# A nanobody on a bacterial HEPN domain-containing protein: reading the interface

The target is a HEPN domain-containing protein from bacteria, and the binder is a nanobody of 115 residues. Both chains are numbered sequentially from the first residue shown, not by an antibody scheme.

Target sequence: MNGSERDPLDPPLWLDDAEEDLRAALLFQERKDFAPRHACWYALQSAEKWLKGLTVLDQRTHQRTHNLRDLLPESADLSVSGADLDHLTAVGVAGRYPDAGSPPTFEDARRAVGLAGTIYDLVAAEFERRGAIN

Starting nanobody: QVQLQESGGGLVQAGGSLRLSCAASGSISGYFLWTWYRQAPGKQREWVATMFRSGSTTYASSVEGRFTLSRDNAKNTVYLQMNSLKPEDTAVYYCNLQQSGTQYWGQGTQVTVSS

The predicted pose of the binder on its target:
Amino acid sequence: MNGSERDPLDPPLWLDDAEEDLRAALLFQERKDFAPRHACWYALQSAEKWLKGLTVLDQRTHQRTHNLRDLLPESADLSVSGADLDHLTAVGVAGRYPDAGSPPTFEDARRAVGLAGTIYDLVAAEFERRGAIN
Amino acid sequence: QVQLQESGGGLVQAGGSLRLSCAASGSISGYFLWTWYRQAPGKQREWVATMFRSGSTTYASSVEGRFTLSRDNAKNTVYLQMNSLKPEDTAVYYCNLQQSGTQYWGQGTQVTVSS
């Protein structure tokens, strides 16, 4: 029994971690005393983990990437545009280093958190449809 | 299609309490986020609180400790209990439900806190 060990090939564990990241993104989003890049980063992290959880469910593997379009599995019709995924990827990584281009705005953060919430809803519904969570 | 109806707003003195309700009807799948937002006159809409499908809740720092989300799944209704109200809480409160990638909004309920 592996009750005390975290198995990266256990798809529901990715969903738990992704929810924690979305909670962080929401908290950073409302804090005007923090730069918007923090909310964007956690929104990206959340979306990444939601999609990795679905990829692990399908293929029993996962990739180390922040590129959301690369994580979108062909087997799932998540009704999310590639352009939205590209945008979230871009704003999530944009503020990681001081030599990046323009830092994310508060509007970027609101959009990023909104999209992460959309991905949360779609992936959770897909997991439940497949019987992978209750 | 999902329709949302907020209720429970009104006029209350500072230090008082109100409970807002948001009832959902229509095609409810059970896989969604419930969020309350508020908007004061002349200000941008701000996030207040979110409930996840898991039942976990997260609150804006300005309301944490004073506001509490709860839900009744049988009635597809979420409640926002607002205690220790301040004049700064005066706003139109909007319920948002996100389901299957689509956001649904109520028409809002006015909360006015007098000093």
């Amino acid at each position: 029994m592996n009750g005390s060990e975290r198995d990266p090939l256990d798809p529901p564990l990715w969903l738990d971690d992704a929810e924690e990241d979305l909670r962080a993104a929401l908290l950073f989003q409302e804090r005007k005393d923090f730069a918007p890049r923090h909310a964007c980063w956690y929104a990206l992290q959340s979306a990444e983990k939601w999609l990795k959880g679905l990829t692990v469910l399908d293929q029993r593997t996962h990739q180390r990437t922040h590129n959301l379009r690369d994580l979108l599995p062909e087997s799932a019709d998540l009704s999310v545009s590639g352009a939205d995924l590209d945008h979230l990827t871009a704003v999530g990584v944009a503020g990681r280093y001081p030599d990046a281009g323009s830092p994310p705005t508060f509007e970027d953060a609101r959009r990023a958190v909104g999209l992460a919430g959309t991905i949360y809803d779609l992936v959770a519904a897909e997991f439940e449809r497949r019987g992978a969570i209750n | 299609q999902v329709q949302l109806q907020e209720s429970g707003g009104g006029l209350v003195q500072a230090g008082g309490s109100l409970r807002l309700s948001c009832a959902a009807s229509g095609s409810i799948s059970g896989y969604f986020l419930w969020t309350w937002y508020r908007q004061a006159p002349g200000k941008q809409r701000e996030w207040v609180a979110t409930m996840f499908r898991s039942g976990s809740t997260t609150y804006a720092s300005s309301v944490e400790g004073r506001f509490t989300l709860s839900r009744d799944n049988a009635k597809n209704t979420v409640y926002l209990q607002m205690n220790s109200l301040k004049p700064e809480d005066t706003a139109v409160y909007y319920c948002n439900l996100q389901q299957s990638g689509t956001q649904y909004w109520g028409q809002g309920t006015q909360v006015t806190v007098s000093s």

Structures and affinity changes alike came from computational models; nothing here was measured.

## The site

The nanobody sat mainly on target helices. The surface mixed greasy residues (L22, L26, L27, A124, A125) with acids (E19, E30, D121, E128), plus R23 and the aromatic Y120. CDR2 covered the E19 to L27 stretch, while CDR1 and CDR3 faced G117 to E128. Each variant below changed the template, meaning the best design so far.

## CDR1 and the centre of CDR2

The first variant was Y31Q/T58L, in CDR1 and CDR2. Predicted affinity was about unchanged, so the template stayed. Y31 had rested on the target's A125 and E128 and hydrogen-bonded to E128; Q31 had no steady contact. T58 had touched only L27, whereas L58 also reached R23 and L26. The added greasy contact may have offset what was lost at position 31.

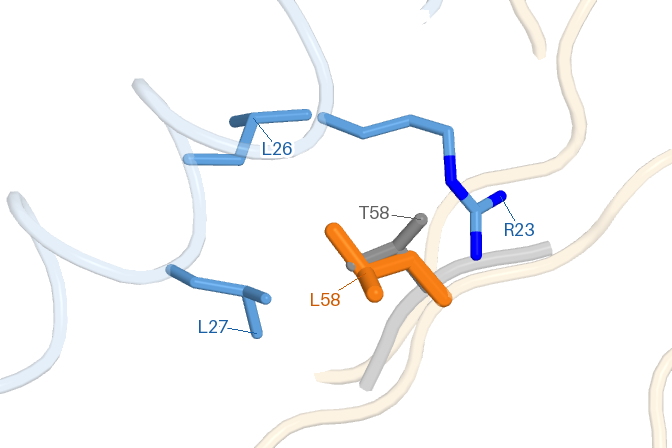
T58L beside the target's R23, L26 and L27, with the old side chain in gray, the new one in orange and target residues in blue. The close-ups each come from a single predicted structure, whose polar contacts are dashed; the text follows the consensus of the predictions, so the two can differ.

Next came F52Y/G101L, in CDR2 and CDR3. Predicted affinity was lower, and the template was kept. F52 had lain across the target's E19, L22, R23, L26 and Y120. In the variant the nanobody was modelled in a different pose, with Y52 against D16 and E20 and L101 against L22 and G117 in place of a backbone hydrogen bond to D121. Tyrosine's added hydroxyl may suit the greasy part of F52's site poorly, but G101L could equally have caused the shift.

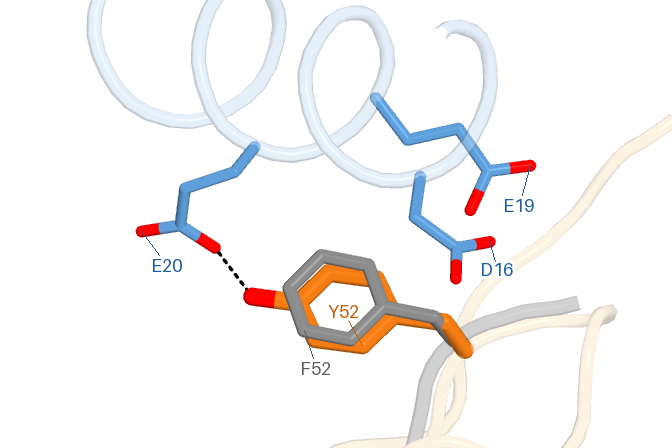
F52Y near the target's D16, E19 and E20, with the old binder laid onto the new pose.

Y31R/S54D then paired CDR1 with CDR2. Predicted affinity was far lower, so neither edit was carried forward. Y31 had contacted A125 and E128, and S54 had hydrogen-bonded to the target's E19. The model gave no reliable placement for the variant. One plausible reason is that D54 would bring a negative charge towards the like-charged E19.

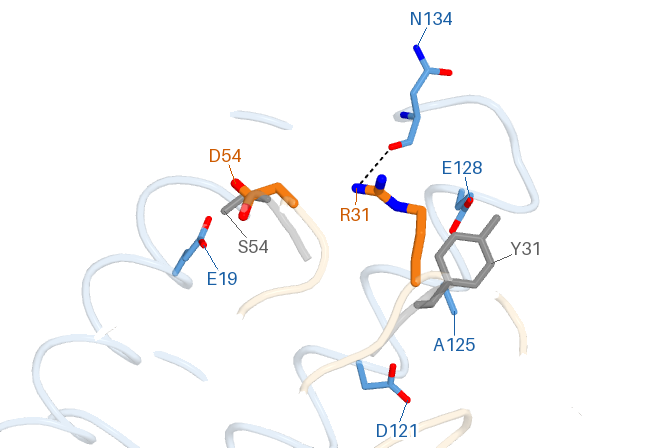
Y31R and S54D, with the target's E19, D121, A125, E128 and N134.

## CDR2 facing E19 and E128, and the CDR3 loop

R53F/Q98L changed CDR2 and CDR3. Predicted affinity was far lower, and the template stood. R53 had formed a salt bridge with the target's E128, a side-chain hydrogen bond to the backbone of N134 and a backbone hydrogen bond to Y120. Q98 had touched and hydrogen-bonded to T118. Phenylalanine carries no charge and could not keep the salt bridge, but without a trustworthy pose the contacts do not show which edit did the harm.

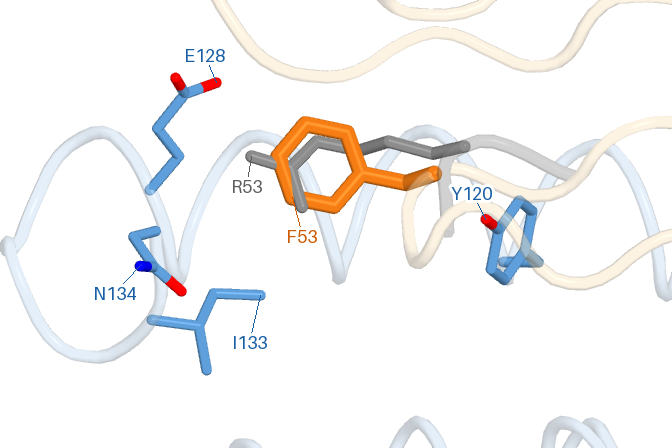
R53F, with the target's Y120, E128, I133 and N134.

In F52E/S54L, both edits were in CDR2. Predicted affinity was far lower, leaving the template in place. F52 had covered L22, L26 and Y120 as well as E19 and R23, and S54 had hydrogen-bonded to E19. No dependable pose emerged. Glutamate probably fits badly here, since it would put a negative charge among greasy residues and close to E19; leucine at 54 also could not hydrogen-bond through its side chain.

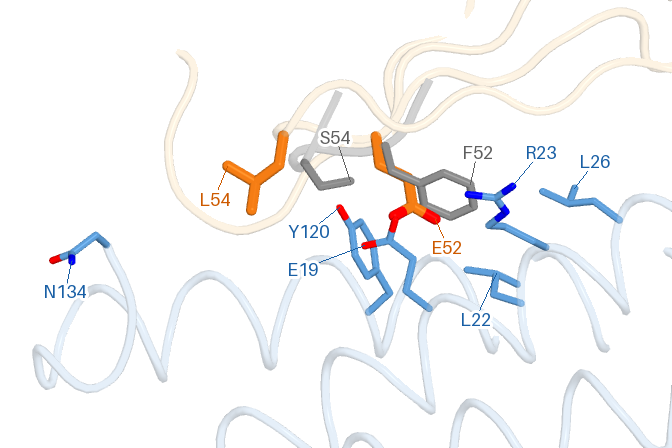
F52E and S54L laid onto the template's pose, with the target's E19, L22, R23, L26, Y120 and N134.

S54I/S100A changed CDR2 and CDR3. Predicted affinity was far lower, and both edits were dropped. S54 had held E19 through its side chain, which isoleucine cannot do. S100 had held D121 through its backbone, a bond alanine could in principle retain. That makes S54I the likelier culprit, though the pair was never separated and the modelled pose was unreliable.

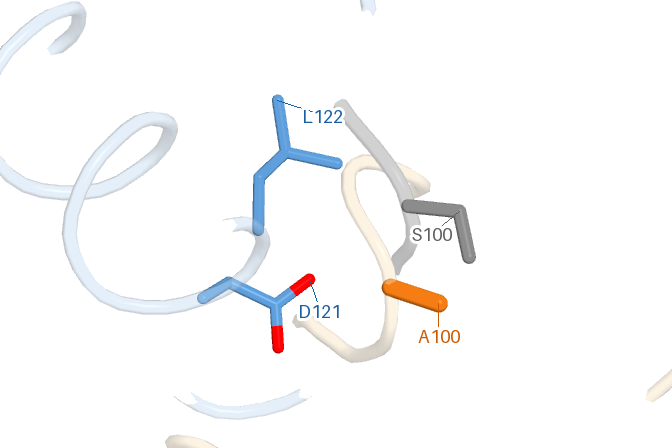
S100A, with the target's D121 and L122.

Y59W/S100K also spanned CDR2 and CDR3. Predicted affinity was about unchanged, so the template did not move. Position 59 made only marginal contact with L27 as either tyrosine or tryptophan. K100 kept the backbone hydrogen bond to D121 and added contact with A125. Elsewhere Y31 gained contact with I133, and the backbone of T57 gained a hydrogen bond to R23. More contacts did not mean a better prediction.

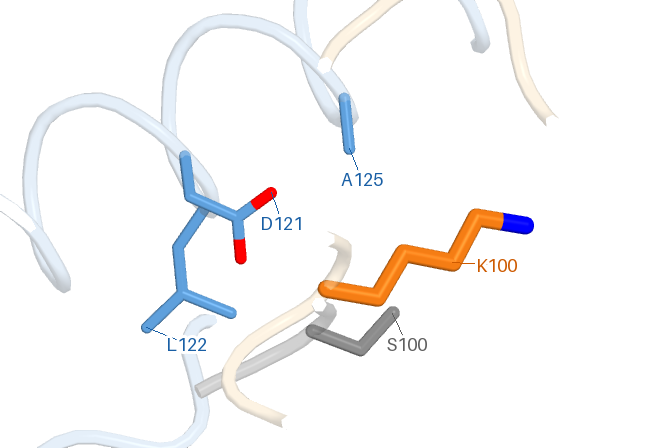
S100K, with the target's D121, L122 and A125.

T58R/G101L returned to two positions already seen. Predicted affinity was far lower, and the template remained. T58 had touched L27, and G101 had made a backbone hydrogen bond to D121; the variant had no confident placement. A charged arginine is probably a poor match for greasy L27, but G101L had also been part of an earlier losing pair, so the blame cannot be assigned.

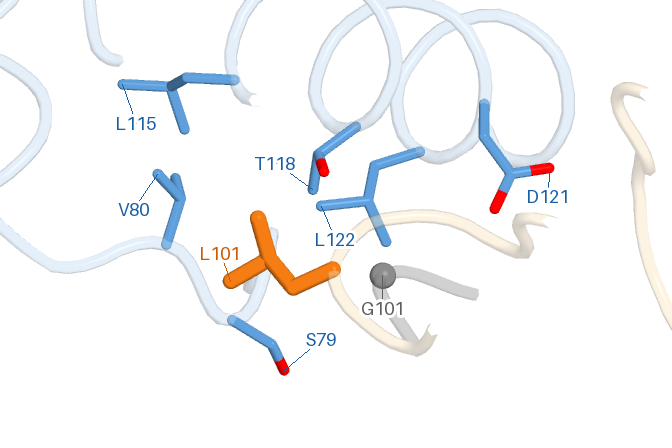
G101L laid onto the template's pose, with the target's S79, V80, L115, T118, D121 and L122.

## CDR1 with CDR3, and the edge of CDR2

Y31T/Q98L changed CDR1 and CDR3. Predicted affinity was higher, and both edits entered the template. T31 kept the hydrogen bond to E128 and touched A124 instead of A125. L98 gave up Q98's hydrogen bond to T118 and rested on G117 and D121. Contacts from L33 to G117 and from A60 to E30 disappeared. Leucine may do well at 98 because, unlike glutamine, it leaves no polar group needing a partner. Q98L had failed alongside R53F, so its effect seems to depend on its companions.

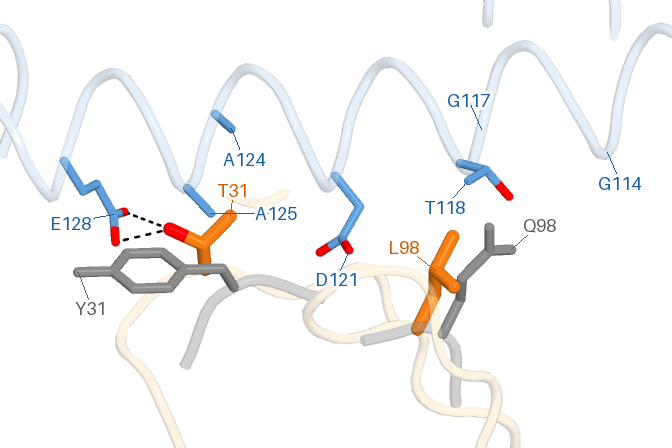
Y31T and Q98L, with the target's G114, G117, T118, D121, A124, A125 and E128.

L33I/T58E altered CDR1 and CDR2 of this new template. Predicted affinity was far lower, and neither edit was kept. L33 had touched the target's Y120, and T58 now touched R23. Glutamate might have been expected to attract R23, yet the model found no reliable pose. As with T58R, a charge close to L26 and L27 is a possible reason, though L33I was not ruled out.

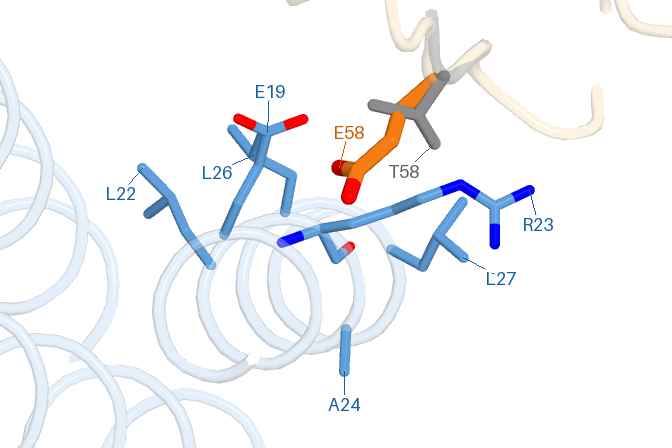
T58E laid onto the template's pose, with the target's E19, L22, R23, A24, L26 and L27.

T31L/S56Y came next, again in CDR1 and CDR2. Predicted affinity was far lower, so T31 and S56 stayed. T31 had touched A124 and hydrogen-bonded to E128, a bond leucine's side chain cannot make. S56 had only grazed E19, and tyrosine is much bulkier. Y31Q had lost its contacts without a penalty, so the missing hydrogen bond alone is a weak explanation; the contacts leave the cause open.

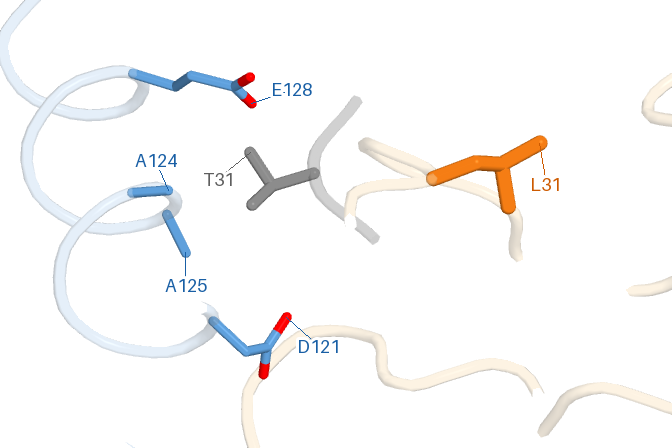
T31L laid onto the template's pose, with the target's D121, A124, A125 and E128.

T58V/S100L paired CDR2 with CDR3. Predicted affinity was higher, and both edits joined the template. V58 rested on L27, where T58 had touched R23. L100 kept the backbone hydrogen bond to D121, with no new side-chain contact. Valine is about threonine's size but greasier, which may suit L27; the share owed to S100L is unknown.

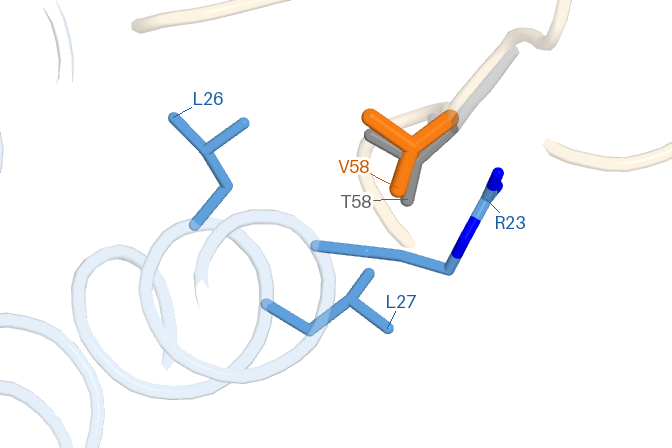
T58V, with the target's R23, L26 and L27.

## R53, L33 and F52 revisited

R53G/G101Q changed CDR2 and CDR3. Predicted affinity was far lower, and the template held. G53 kept the backbone hydrogen bond to Y120 but lost the salt bridge with E128. Q101 kept its backbone bond to D121 and gained contacts with S79, T118 and L122, including hydrogen bonds to S79. These gains did not rescue the prediction; losing the whole side chain at 53 may be why.

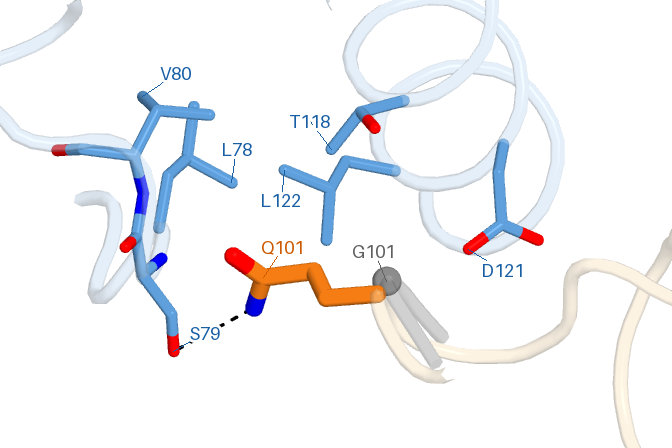
G101Q, with the target's L78, S79, V80, T118, D121 and L122.

R53F/S54T changed two neighbours in CDR2. Predicted affinity was about unchanged, so the template was retained. F53 lost the salt bridge but rested on Y120, A124 and I133, while T54 kept the hydrogen bond to E19. L33 also regained G117. Greasy and aromatic contact at 53 may have stood in for the lost charge pairing.

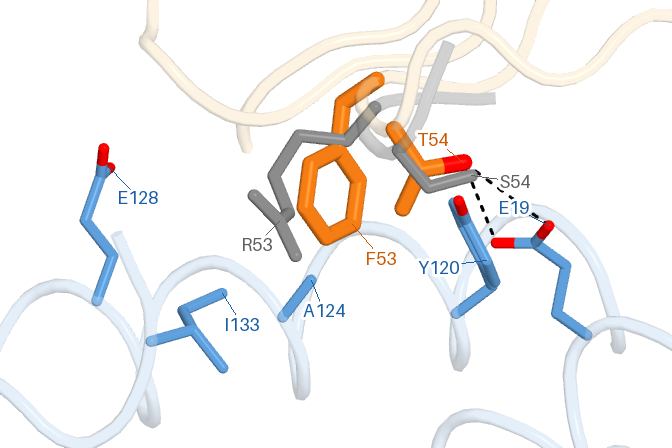
R53F and S54T, with the target's E19, Y120, A124, E128 and I133.

With L33W/S54V, in CDR1 and CDR2, predicted affinity was lower, and the edits were set aside. W33 touched L22 and G117 as well as Y120, and F52 gained L26. V54 lost the hydrogen bond to E19 and only grazed the target. Valine resembles threonine in size but lacks the hydroxyl, so that missing bond is a reasonable suspect, although L33W was changed too.

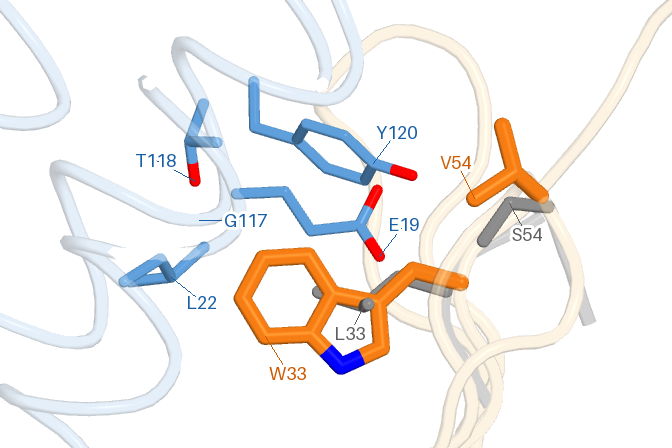
L33W and S54V, with the target's E19, L22, G117, T118 and Y120.

G30D/F52L also joined CDR1 to CDR2. Predicted affinity was lower, and the template stayed. D30 lay near the like-charged E128, which may repel it. L52 kept E19, R23 and Y120 but lost L22. V58 gained L26, while W47 lost L27 and S56 lost its hydrogen bond to E19. Either edit could account for the drop.

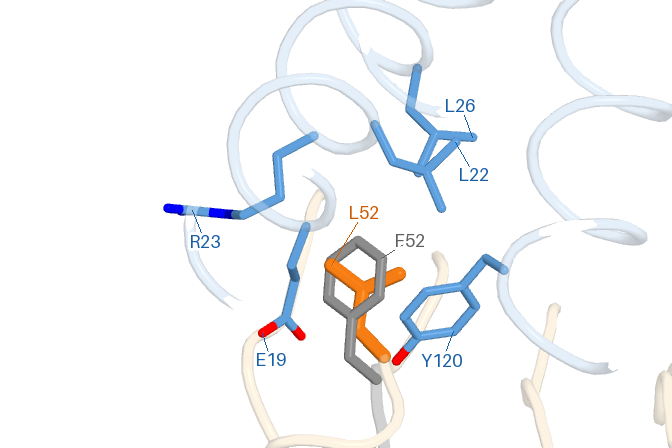
F52L, with the target's E19, L22, R23, L26 and Y120.

## The best design

The overall best carried Y31T/T58V/Q98L/S100L. Its predicted affinity was far higher than the starting nanobody's, with moderate confidence in the modelled interface.

Final nanobody: QVQLQESGGGLVQAGGSLRLSCAASGSISGTFLWTWYRQAPGKQREWVATMFRSGSTVYASSVEGRFTLSRDNAKNTVYLQMNSLKPEDTAVYYCNLLQLGTQYWGQGTQVTVSS

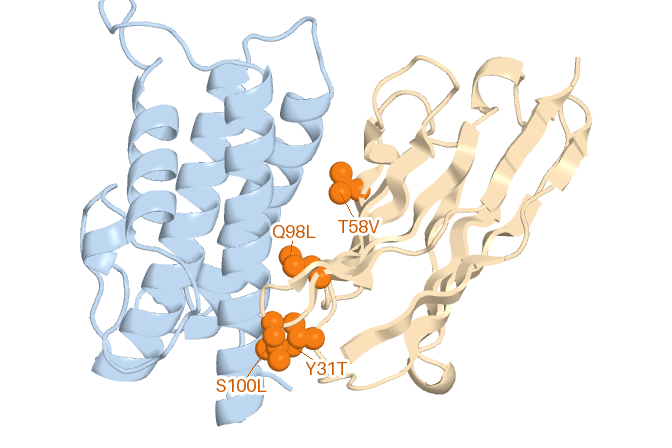
The whole final complex, with the target in pale blue, the binder in pale orange and the side chains that differ from the start as orange spheres.

## What this target wants from a binder

The predictions favored a greasy, aromatic centre in CDR2. F52 served best against L22, R23 and Y120; tyrosine, glutamate and leucine all appeared in losing pairs. Beside it, position 54 favored a small side chain with a hydroxyl facing E19: serine and threonine held up, while aspartate, leucine, isoleucine and valine all came with losses. Position 58 favored modest greasy residues near L27, and both charged versions fared badly.

Position 53 favored arginine, which pairs with E128. Phenylalanine was tolerated in one pairing but not another, and glycine appeared in a large loss. At position 31, threonine did well and glutamine was tolerated, while arginine and leucine came with large losses. L33 was best left alone, on limited evidence.

In CDR3, leucine at 98 was favored in the final setting, and position 100 accepted leucine or lysine while its backbone held D121. Glycine at 101 was the safest choice, since every replacement accompanied a loss. Because all the edits came in pairs, these are leanings, not proofs. The steadiest lessons were to avoid negative charge facing E19, to keep charge away from L27, and not to judge a design by its number of contacts.